A tryptophan lies on a strand of our target, a lipocalin family protein from Hymenobacter, in a site that mixes aromatic rings with acidic side chains. We start with a nanobody modelled against that site and change it a few residues at a time. Every structure and outcome here is computed, and none has been checked by experiment.

Target: MKRFSLLLLSLSLLATACKKDPSKPDPSLEGRWNSRSTTGYNYNAAGQLLSQDSIADVSFYMVITPDSLNYYDIMNGNSWGRHKYSRQGNTLQYSRAKCTITKLSEHTLSLRFQDVDRVPNTPYSEWEDNYSR

Starting nanobody: QVQLQESGGGLVQAGGSLRLSCAASGTFANIRHEGWYRQAPGKEREFVATINRFGFTAYADSVKGRFTISRDNAKNTVYLQMNSLKPEDTAVYYCAVKAAKDGFTKYWGQGTQVTVSS

Predicted starting complex, target first:
């Protein structure tokens, strides 16, 4: 009988005991979000991931209100666009964009965009924009 | 907004070559995806080629090995080099881009006519 088998089981049980306060509200989507990076996901025609690429992109910030997304140039504050949006769960839709909230915490936001104009049976790309505040 | 202007179309003999250009103008900094599409009379608009900001390219099967898409970032211009042209390539060619901040709205040019005679 191995004397350390019970310790491995107890460590797995301890990991499941750390629960957060259930009265704490979910992080809000609203507010200012500063751009940090963009990831491109490149797929073949069959939908298999071929490659992904990431770059830093700190050129803008986004201000989300209850019903709009507003983009601004970080250097001069000029508007790049203002869009009404709707939200259903983790799905946002605005203008001709449809995206999924893939990460939302108090300080981070990630949005994954579908290619709504994808041509069937061709290679395509999807994009994930990453923000912090 | 983004505005697109195609050029380089014209009349060419079968087996010949043309180079199409698509110059983008406007205040958008993050064009993520650029492409060429074509529409022959009485047909649906069809995909020809795309390139993303990382250089990932895709081609329709009918043009692979004959057409090459490329981008000149300094000129904010996308090119379509068309070699070994066939009468079946006759169409209006359209440039399209997806701009970064609404990276999802496709903007179209007005089109340029390509006519390939036998």
């Amino acid at each position: 009988m191995k004397r350390f088998s019970l310790l491995l089981l107890s460590l797995s049980l301890l990991a499941t005991a750390c629960k957060k306060d259930p009265s704490k509200p979910d992080p809000s989507l609203e507010g200012r979000w500063n751009s940090r990076s963009t990831t491109g996901y490149n797929y073949n025609a069959a939908g298999q991931l071929l490659s992904q690429d990431s770059i830093a992109d700190v050129s803008f910030y986004m201000v989300i209100t209850p019903d709009s997304l507003n983009y601004y140039d970080i250097m001069n504050g000029n508007s790049w666009g203002r869009h009404k949006y709707s939200r259903q769960g983790n799905t946002l839709q605005y203008s001709r964009a449809k995206c999924t909230i893939t990460k939302l915490s108090e300080h981070t936001l990630s949005l994954r965009f579908q290619d709504v104009d994808r041509v069937p049976n061709t290679p395509y790309s999807e994009w994930e924009d990453n923000y912090s505040r | 907004q983004v505005q697109l202007q195609e050029s380089g179309g014209g009349l060419v003999q079968a087996g010949g070559s043309l180079r199409l250009s698509c110059a983008a103008s406007g205040t958008f900094a993050n064009i993520r995806h650029e492409g060429w599409y074509r529409q022959a009379p009485g047909k649906e608009r069809e995909f020809v080629a795309t390139i993303n900001r990382f250089g990932f390219t895709a081609y329709a099967d009918s043009v692979k090995g004959r057409f090459t898409i490329s981008r000149d970032n300094a000129k904010n211009t996308v090119y379509l080099q068309m070699n070994s042209l066939k009468p079946e390539d006759t169409a209006v060619y359209y440039c399209a881009v997806k701009a970064a901040k609404d990276g999802f709205t496709k903007y179209w040019g007005q089109g340029t006519q390509v006519t390939v005679s036998s």

In the starting model, the binder's Arg32 (CDR1), Arg53 and Phe54 (both CDR2) gather around that tryptophan, Trp127. From CDR3, Lys98 and Lys101 pair with target aspartates, while framework Phe47 rests against the target loop carrying Val119 and Thr122.

The first mutant combines Phe56Val in CDR2 with Lys98Tyr in CDR3, and its predicted affinity is far lower. Phe56 had covered the target's Asn42, Leu50 and Pro123, and Lys98 had formed salt bridges with its Asp115 and Asp117. Valine offers less surface and tyrosine has no positive charge, so either could be responsible, but the mutant cannot be placed reliably.

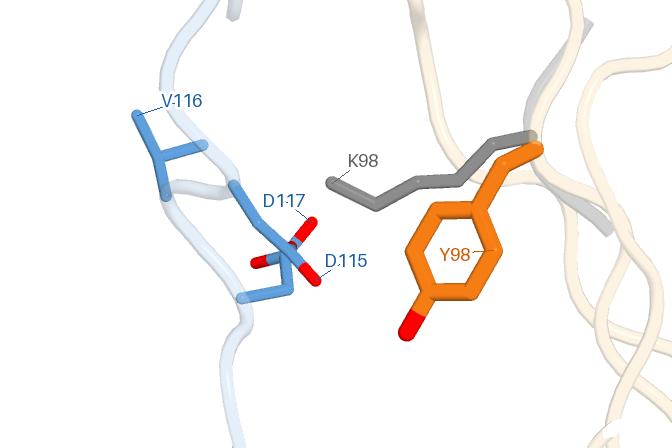
Lys98Tyr laid onto the earlier pose near target Asp115 and Asp117, with the old side chain gray, the new one orange and target residues blue. Throughout, dashed lines are the polar contacts of just the one model drawn; the description keeps to bonds found in a majority of the models.

Asn52Ile, alone in CDR2, comes out far behind in the prediction. The asparagine had hydrogen bonded to the target's Asn42 and Ser125. Isoleucine's side chain cannot do that, which may be why no convincing complex emerges.

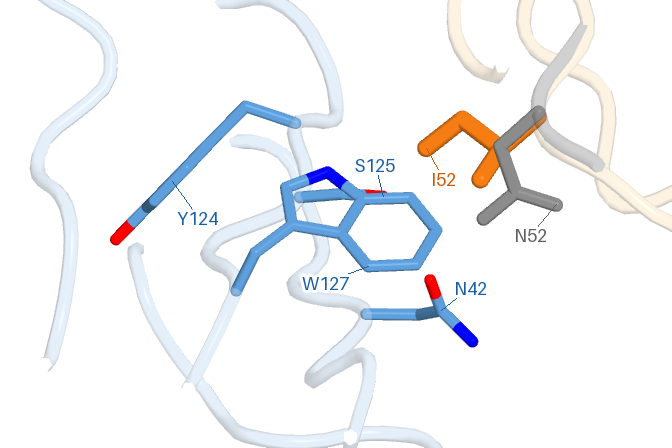
Asn52Ile laid onto the earlier pose, beside target Asn42 and Ser125.

With Phe56Met, the modelled interface deteriorates sharply. Methionine is hydrophobic too, yet it apparently cannot stand in for the flat, rigid ring against target Asn42, Leu50 and Pro123. The binder's position becomes too uncertain to say more.

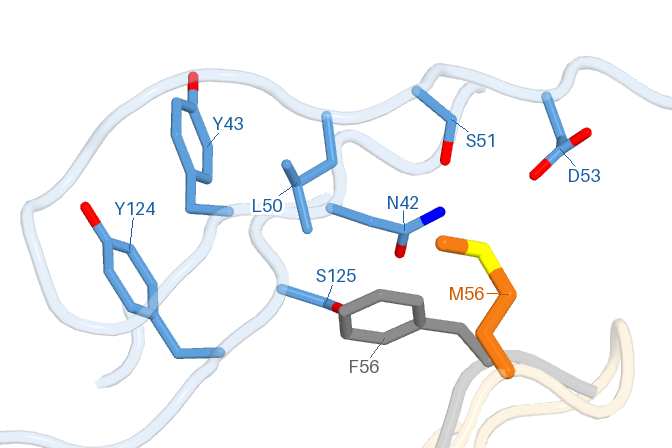
Phe56Met laid onto the earlier pose, near target Asn42 and Leu50.

Arg53Gly, Phe54Lys and Ala58Val, all in CDR2, together lower predicted affinity greatly. The first two replace side chains that lay against target Trp127, and the third enlarges one beside target Pro123. With no trustworthy pose, their effects cannot be separated.

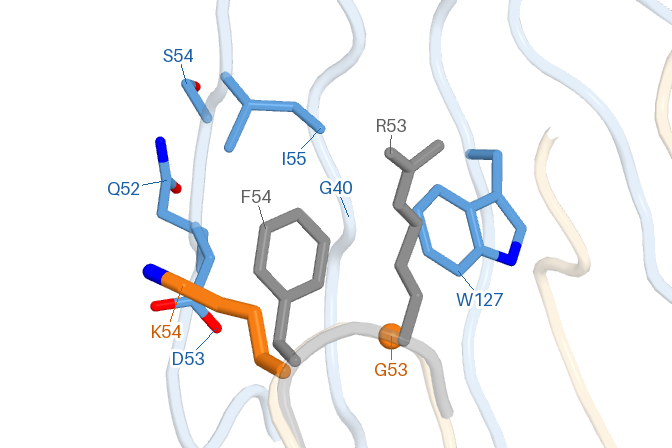
Phe54Lys and Arg53Gly laid onto the earlier pose, near target Asp53, Ile55 and Trp127.

Next, Arg32Tyr joins Lys101Ser and Thr105Gly in CDR3, and the mutant comes out behind in the prediction. Tyr32 still touches target Trp127, but a hydrogen bond replaces the salt bridge to Asp129. Ser101 gives up the target's Asp57, Phe60 and Tyr71. New backbone hydrogen bonds to target His83 and Arg96 seem too little to repay the lost charge pairs and packing.

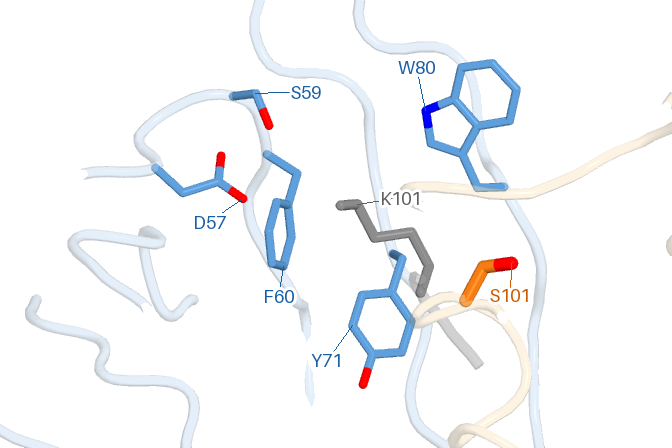
Lys101Ser among target Asp57, Phe60, Tyr71 and Trp80.

Pairing Phe54Trp with Ala100Pro in CDR3 improves the modelled interface. The larger ring keeps the target's Asp53, Ile55 and Trp127, spreads over Thr38, Thr39 and Gly40, and hydrogen bonds to the Thr38 backbone. Pro100 makes no lasting contact but might stiffen its loop, so neither change can claim the credit alone. Both carry forward into the best design so far.

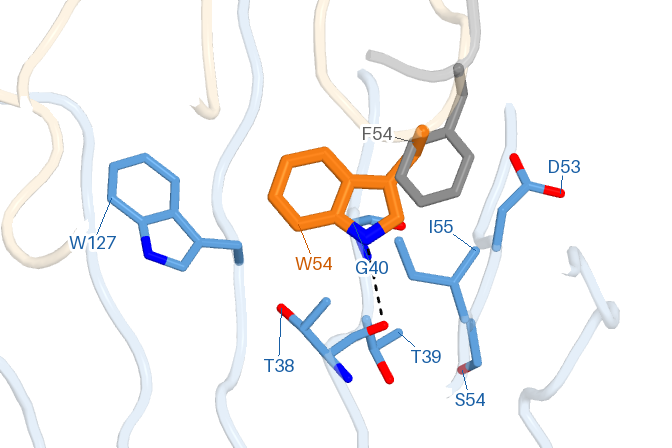
Phe54Trp with target Thr38, Gly40, Ile55 and Trp127.

On that new background, Arg32Asn, Trp54Leu and Phe56Tyr give much lower predicted affinity. The binder adopts a different pose. Its residue 32 leaves target Trp127 and Asp129 for Asp57, Ser59 and Trp80, Leu54 lands on target Ser59, and Tyr56 only grazes target Ile55.

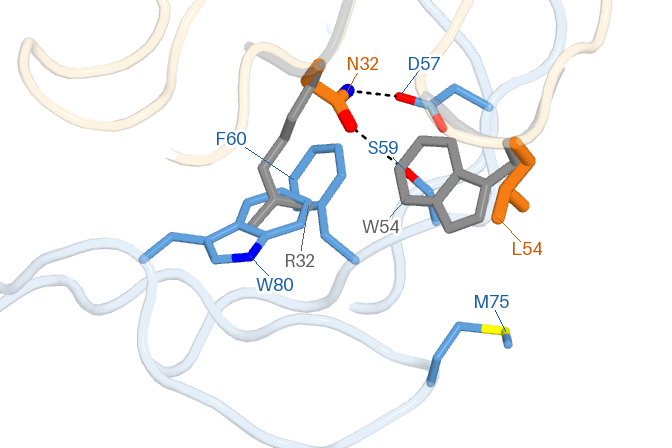
Trp54Leu and Arg32Asn near target Asp57, Ser59 and Trp80, with the old binder laid onto the new pose.

The mutant carrying Asn30Asp in CDR1 with Trp54Glu and Gly55Thr in CDR2 falls far behind in the prediction. The binder shifts, and none of the new residues holds on to the target. Asn30's hydrogen bond to target Ser59 goes, along with all of Trp54's packing. Repulsion between the added acids and the site's aspartates may contribute.

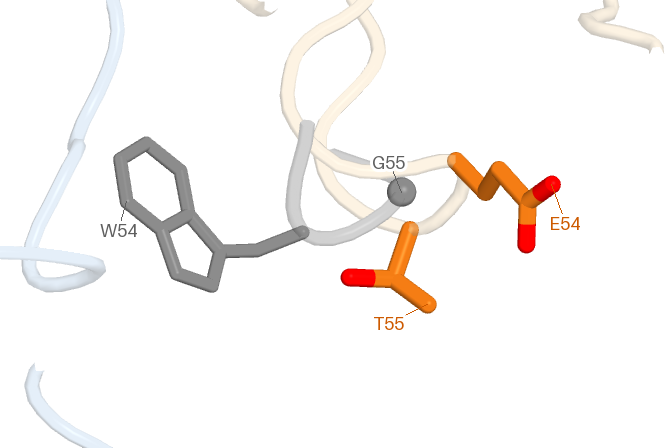
Trp54Glu and Gly55Thr, with the old binder laid onto the new pose and no target residue drawn.

Trp54Phe, Ala58Leu and the CDR3 change Lys106Arg together raise predicted affinity. In an adjusted pose, Leu58 reaches target Leu50 as well as Pro123, and the restored Phe54 lies across the strands bearing target Thr38 and Ile55. Where Lys106 had no stable partner, Arg106 forms salt bridges to target Asp115 and Asp117, plus backbone hydrogen bonds with the latter. Arginine's broad charged tip plausibly suits this acidic loop, though its effect is not isolated. All three changes are kept.

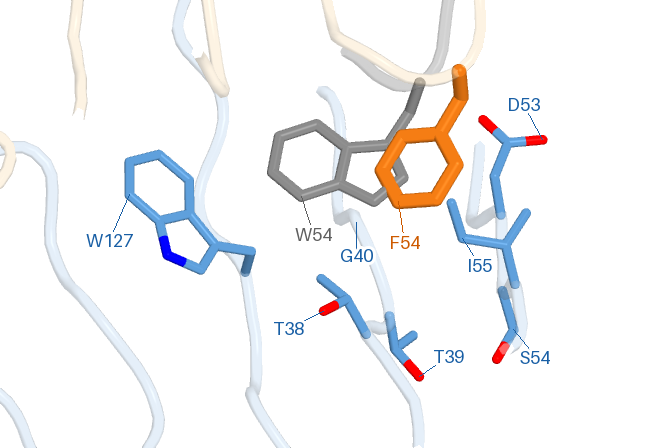
Trp54Phe with target Thr38, Gly40, Asp53 and Ile55.

After Leu58Phe and the CDR3 changes Phe104Gln and Thr105Arg, the modelled interface deteriorates badly. Leu58 had fitted against target Leu50 and Pro123, Phe104 against Phe113 and Trp127, and Thr105 had hydrogen bonded to target Arg96. Crowding, a lost ring and an arginine beside an arginine are all possible causes, but there is no dependable pose to check.

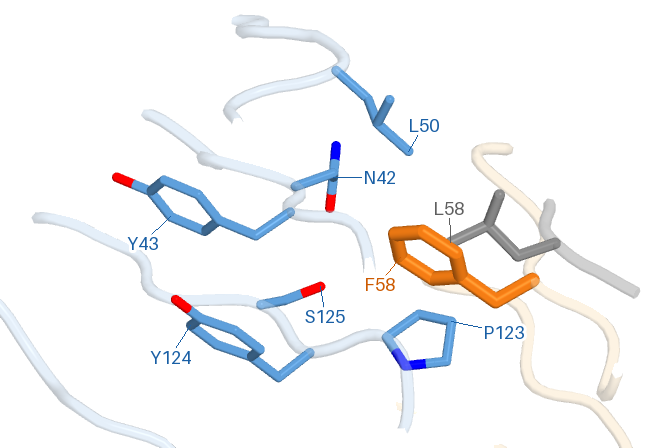
Leu58Phe near target Leu50, Pro123 and Tyr124.

Ala29Ile in CDR1, Phe56Gln and Phe104Tyr leave predicted affinity about the same, and are not kept. Ile29 loses touch with target Trp80, while Gln56 trades packing for a hydrogen bond to target Asp53. Tyr104 retains its aromatic neighbours and adds hydrogen bonds to target Thr38 and Asp129, but the binder's Arg32 switches its salt bridge from Asp129 to Asp57. Gains and losses may cancel, and in this company position 56 can do without a ring.

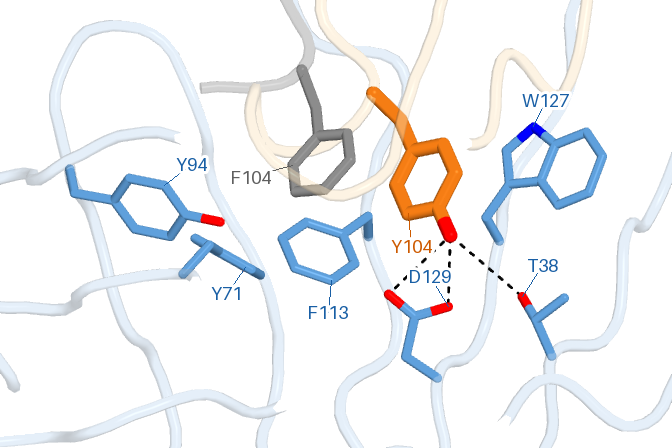
Phe104Tyr among target Thr38, Phe113, Trp127 and Asp129.

Phe54Tyr with Phe56His comes out far behind in the prediction. Tyr54 keeps target Thr38 and Ile55 but loses Gly40, Asp53 and Ser54. His56 hydrogen bonds to target Ser51, yet both it and the binder's Leu58 come away from target Leu50. Simply staying aromatic does not appear to preserve the fit.

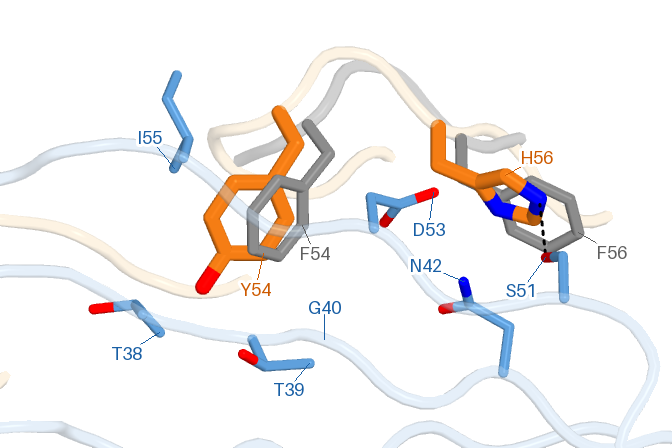
Phe54Tyr and Phe56His with target Thr38, Asn42, Ser51 and Ile55.

A single CDR1 change, His33Glu, improves the modelled interface and joins the best design so far. Its own contacts do not explain why, since both side chains merely brush target Ser125. Elsewhere, the binder's Leu58 moves from target Leu50 to Tyr124 and Arg106 settles against target Asp117, so the benefit may be indirect.

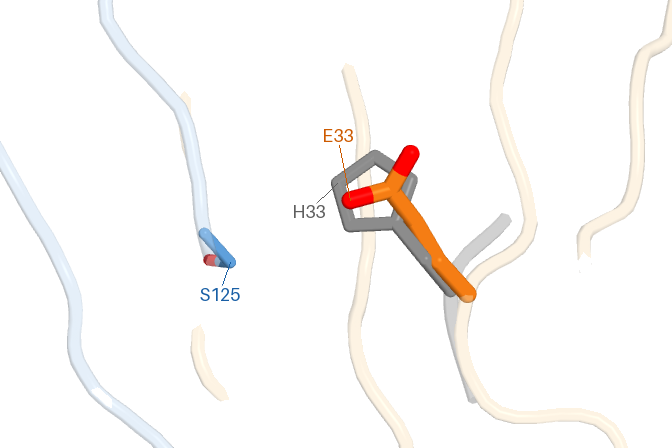
His33Glu beside target Ser125.

With Arg32Tyr, Phe54His and Arg106Thr, predicted affinity is far lower. Tyr32 again reduces the salt bridge with target Asp129 to a hydrogen bond, and His54 loses the target stretch from Thr38 to Gly40. The short Thr106 hardly reaches target Asp115 and Asp117. Lost charge pairing is a likely part of the cost.

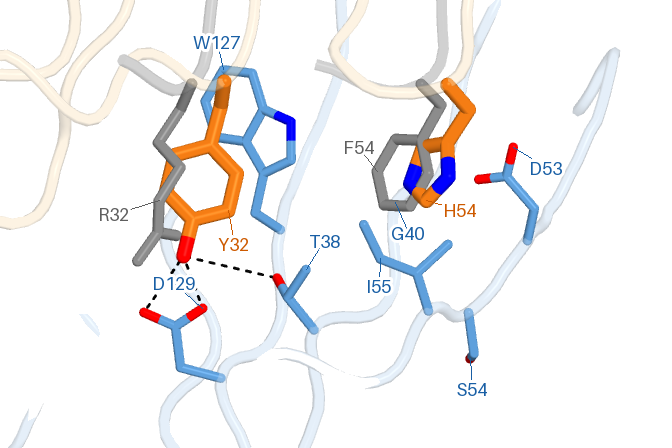
Phe54His and Arg32Tyr with target Asp53, Ile55, Trp127 and Asp129.

Ala29Val comes out about level in the prediction, so alanine stays. Both residues lean on target Trp80, and valine's extra bulk finds no new partner.

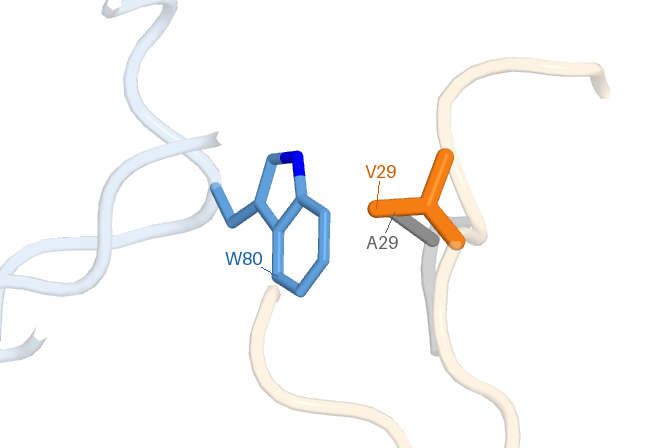
Ala29Val beside target Trp80.

Phe54Asp with Leu58Pro leaves the modelled interface about as good as before, and neither is adopted. Asp54 exchanges broad packing for a hydrogen bond to target Asn42, while Pro58 keeps target Pro123 but loses Tyr124. The binder's Asn52 also regains its bond to target Ser125. These polar contacts may compensate, though they do not fully explain why so much packing can go.

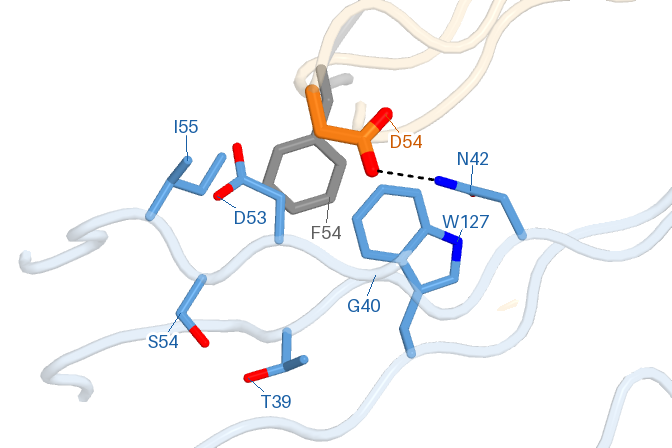
Phe54Asp near target Asn42, Asp53 and Ile55.

Combining Phe104Ile and Arg106Leu makes predicted affinity much lower. As the binder shifts, residue 104 leaves the target's Tyr71, Phe113 and Trp127 for Arg96 and Ala97. Uncharged Leu106 finds no hold on the acidic loop. CDR3 seems to lose its aromatic and charged anchors at once.

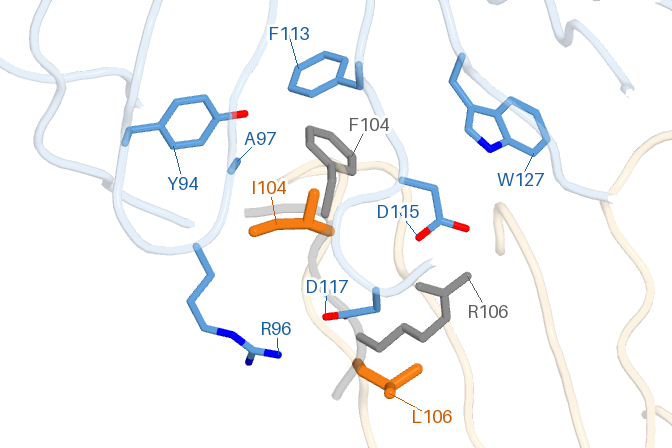
Phe104Ile and Arg106Leu with target Arg96, Phe113, Asp115 and Asp117.

The best design overall carries His33Glu, Ala58Leu, Ala100Pro and Lys106Arg. It comes out far ahead of the start in the prediction, with a confidently modelled interface.

Its sequence: QVQLQESGGGLVQAGGSLRLSCAASGTFANIREEGWYRQAPGKEREFVATINRFGFTLYADSVKGRFTISRDNAKNTVYLQMNSLKPEDTAVYYCAVKAPKDGFTRYWGQGTQVTVSS

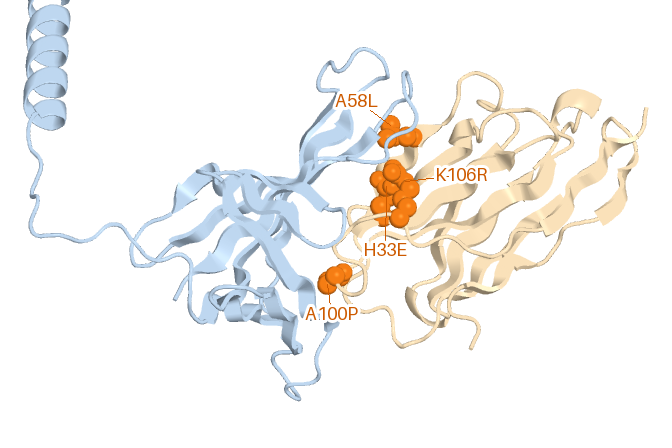
The whole final complex, with the target pale blue, the binder pale orange and side chains that differ from the start as orange spheres.

The predictions favor a binder that meets this target's aspartates with positive charge: Arg32 at target Asp129, Arg53 at Asp57, Lys98 at Asp115, and Arg106 at both Asp115 and Asp117. They also favor an aromatic ring at binder position 104, against target Phe113 and Trp127, and a small hydrogen bonding residue, Asn52, facing target Asn42. The binder's Leu58 covers target Pro123 and Tyr124, its Pro100 ends up against target Tyr71 and Trp80, and its Glu33 helps for reasons the contacts leave unclear.

Phenylalanine is the preferred default at binder positions 54 and 56, over the target's strands. It is not the only option, since tryptophan at 54 was part of an improvement, and mutants with hydrogen bonding Asp54 or Gln56 held level. What the predictions argue against is isoleucine at 52, methionine at 56, and combinations that strip the ring from 104 or the positive charges from the target's aspartates.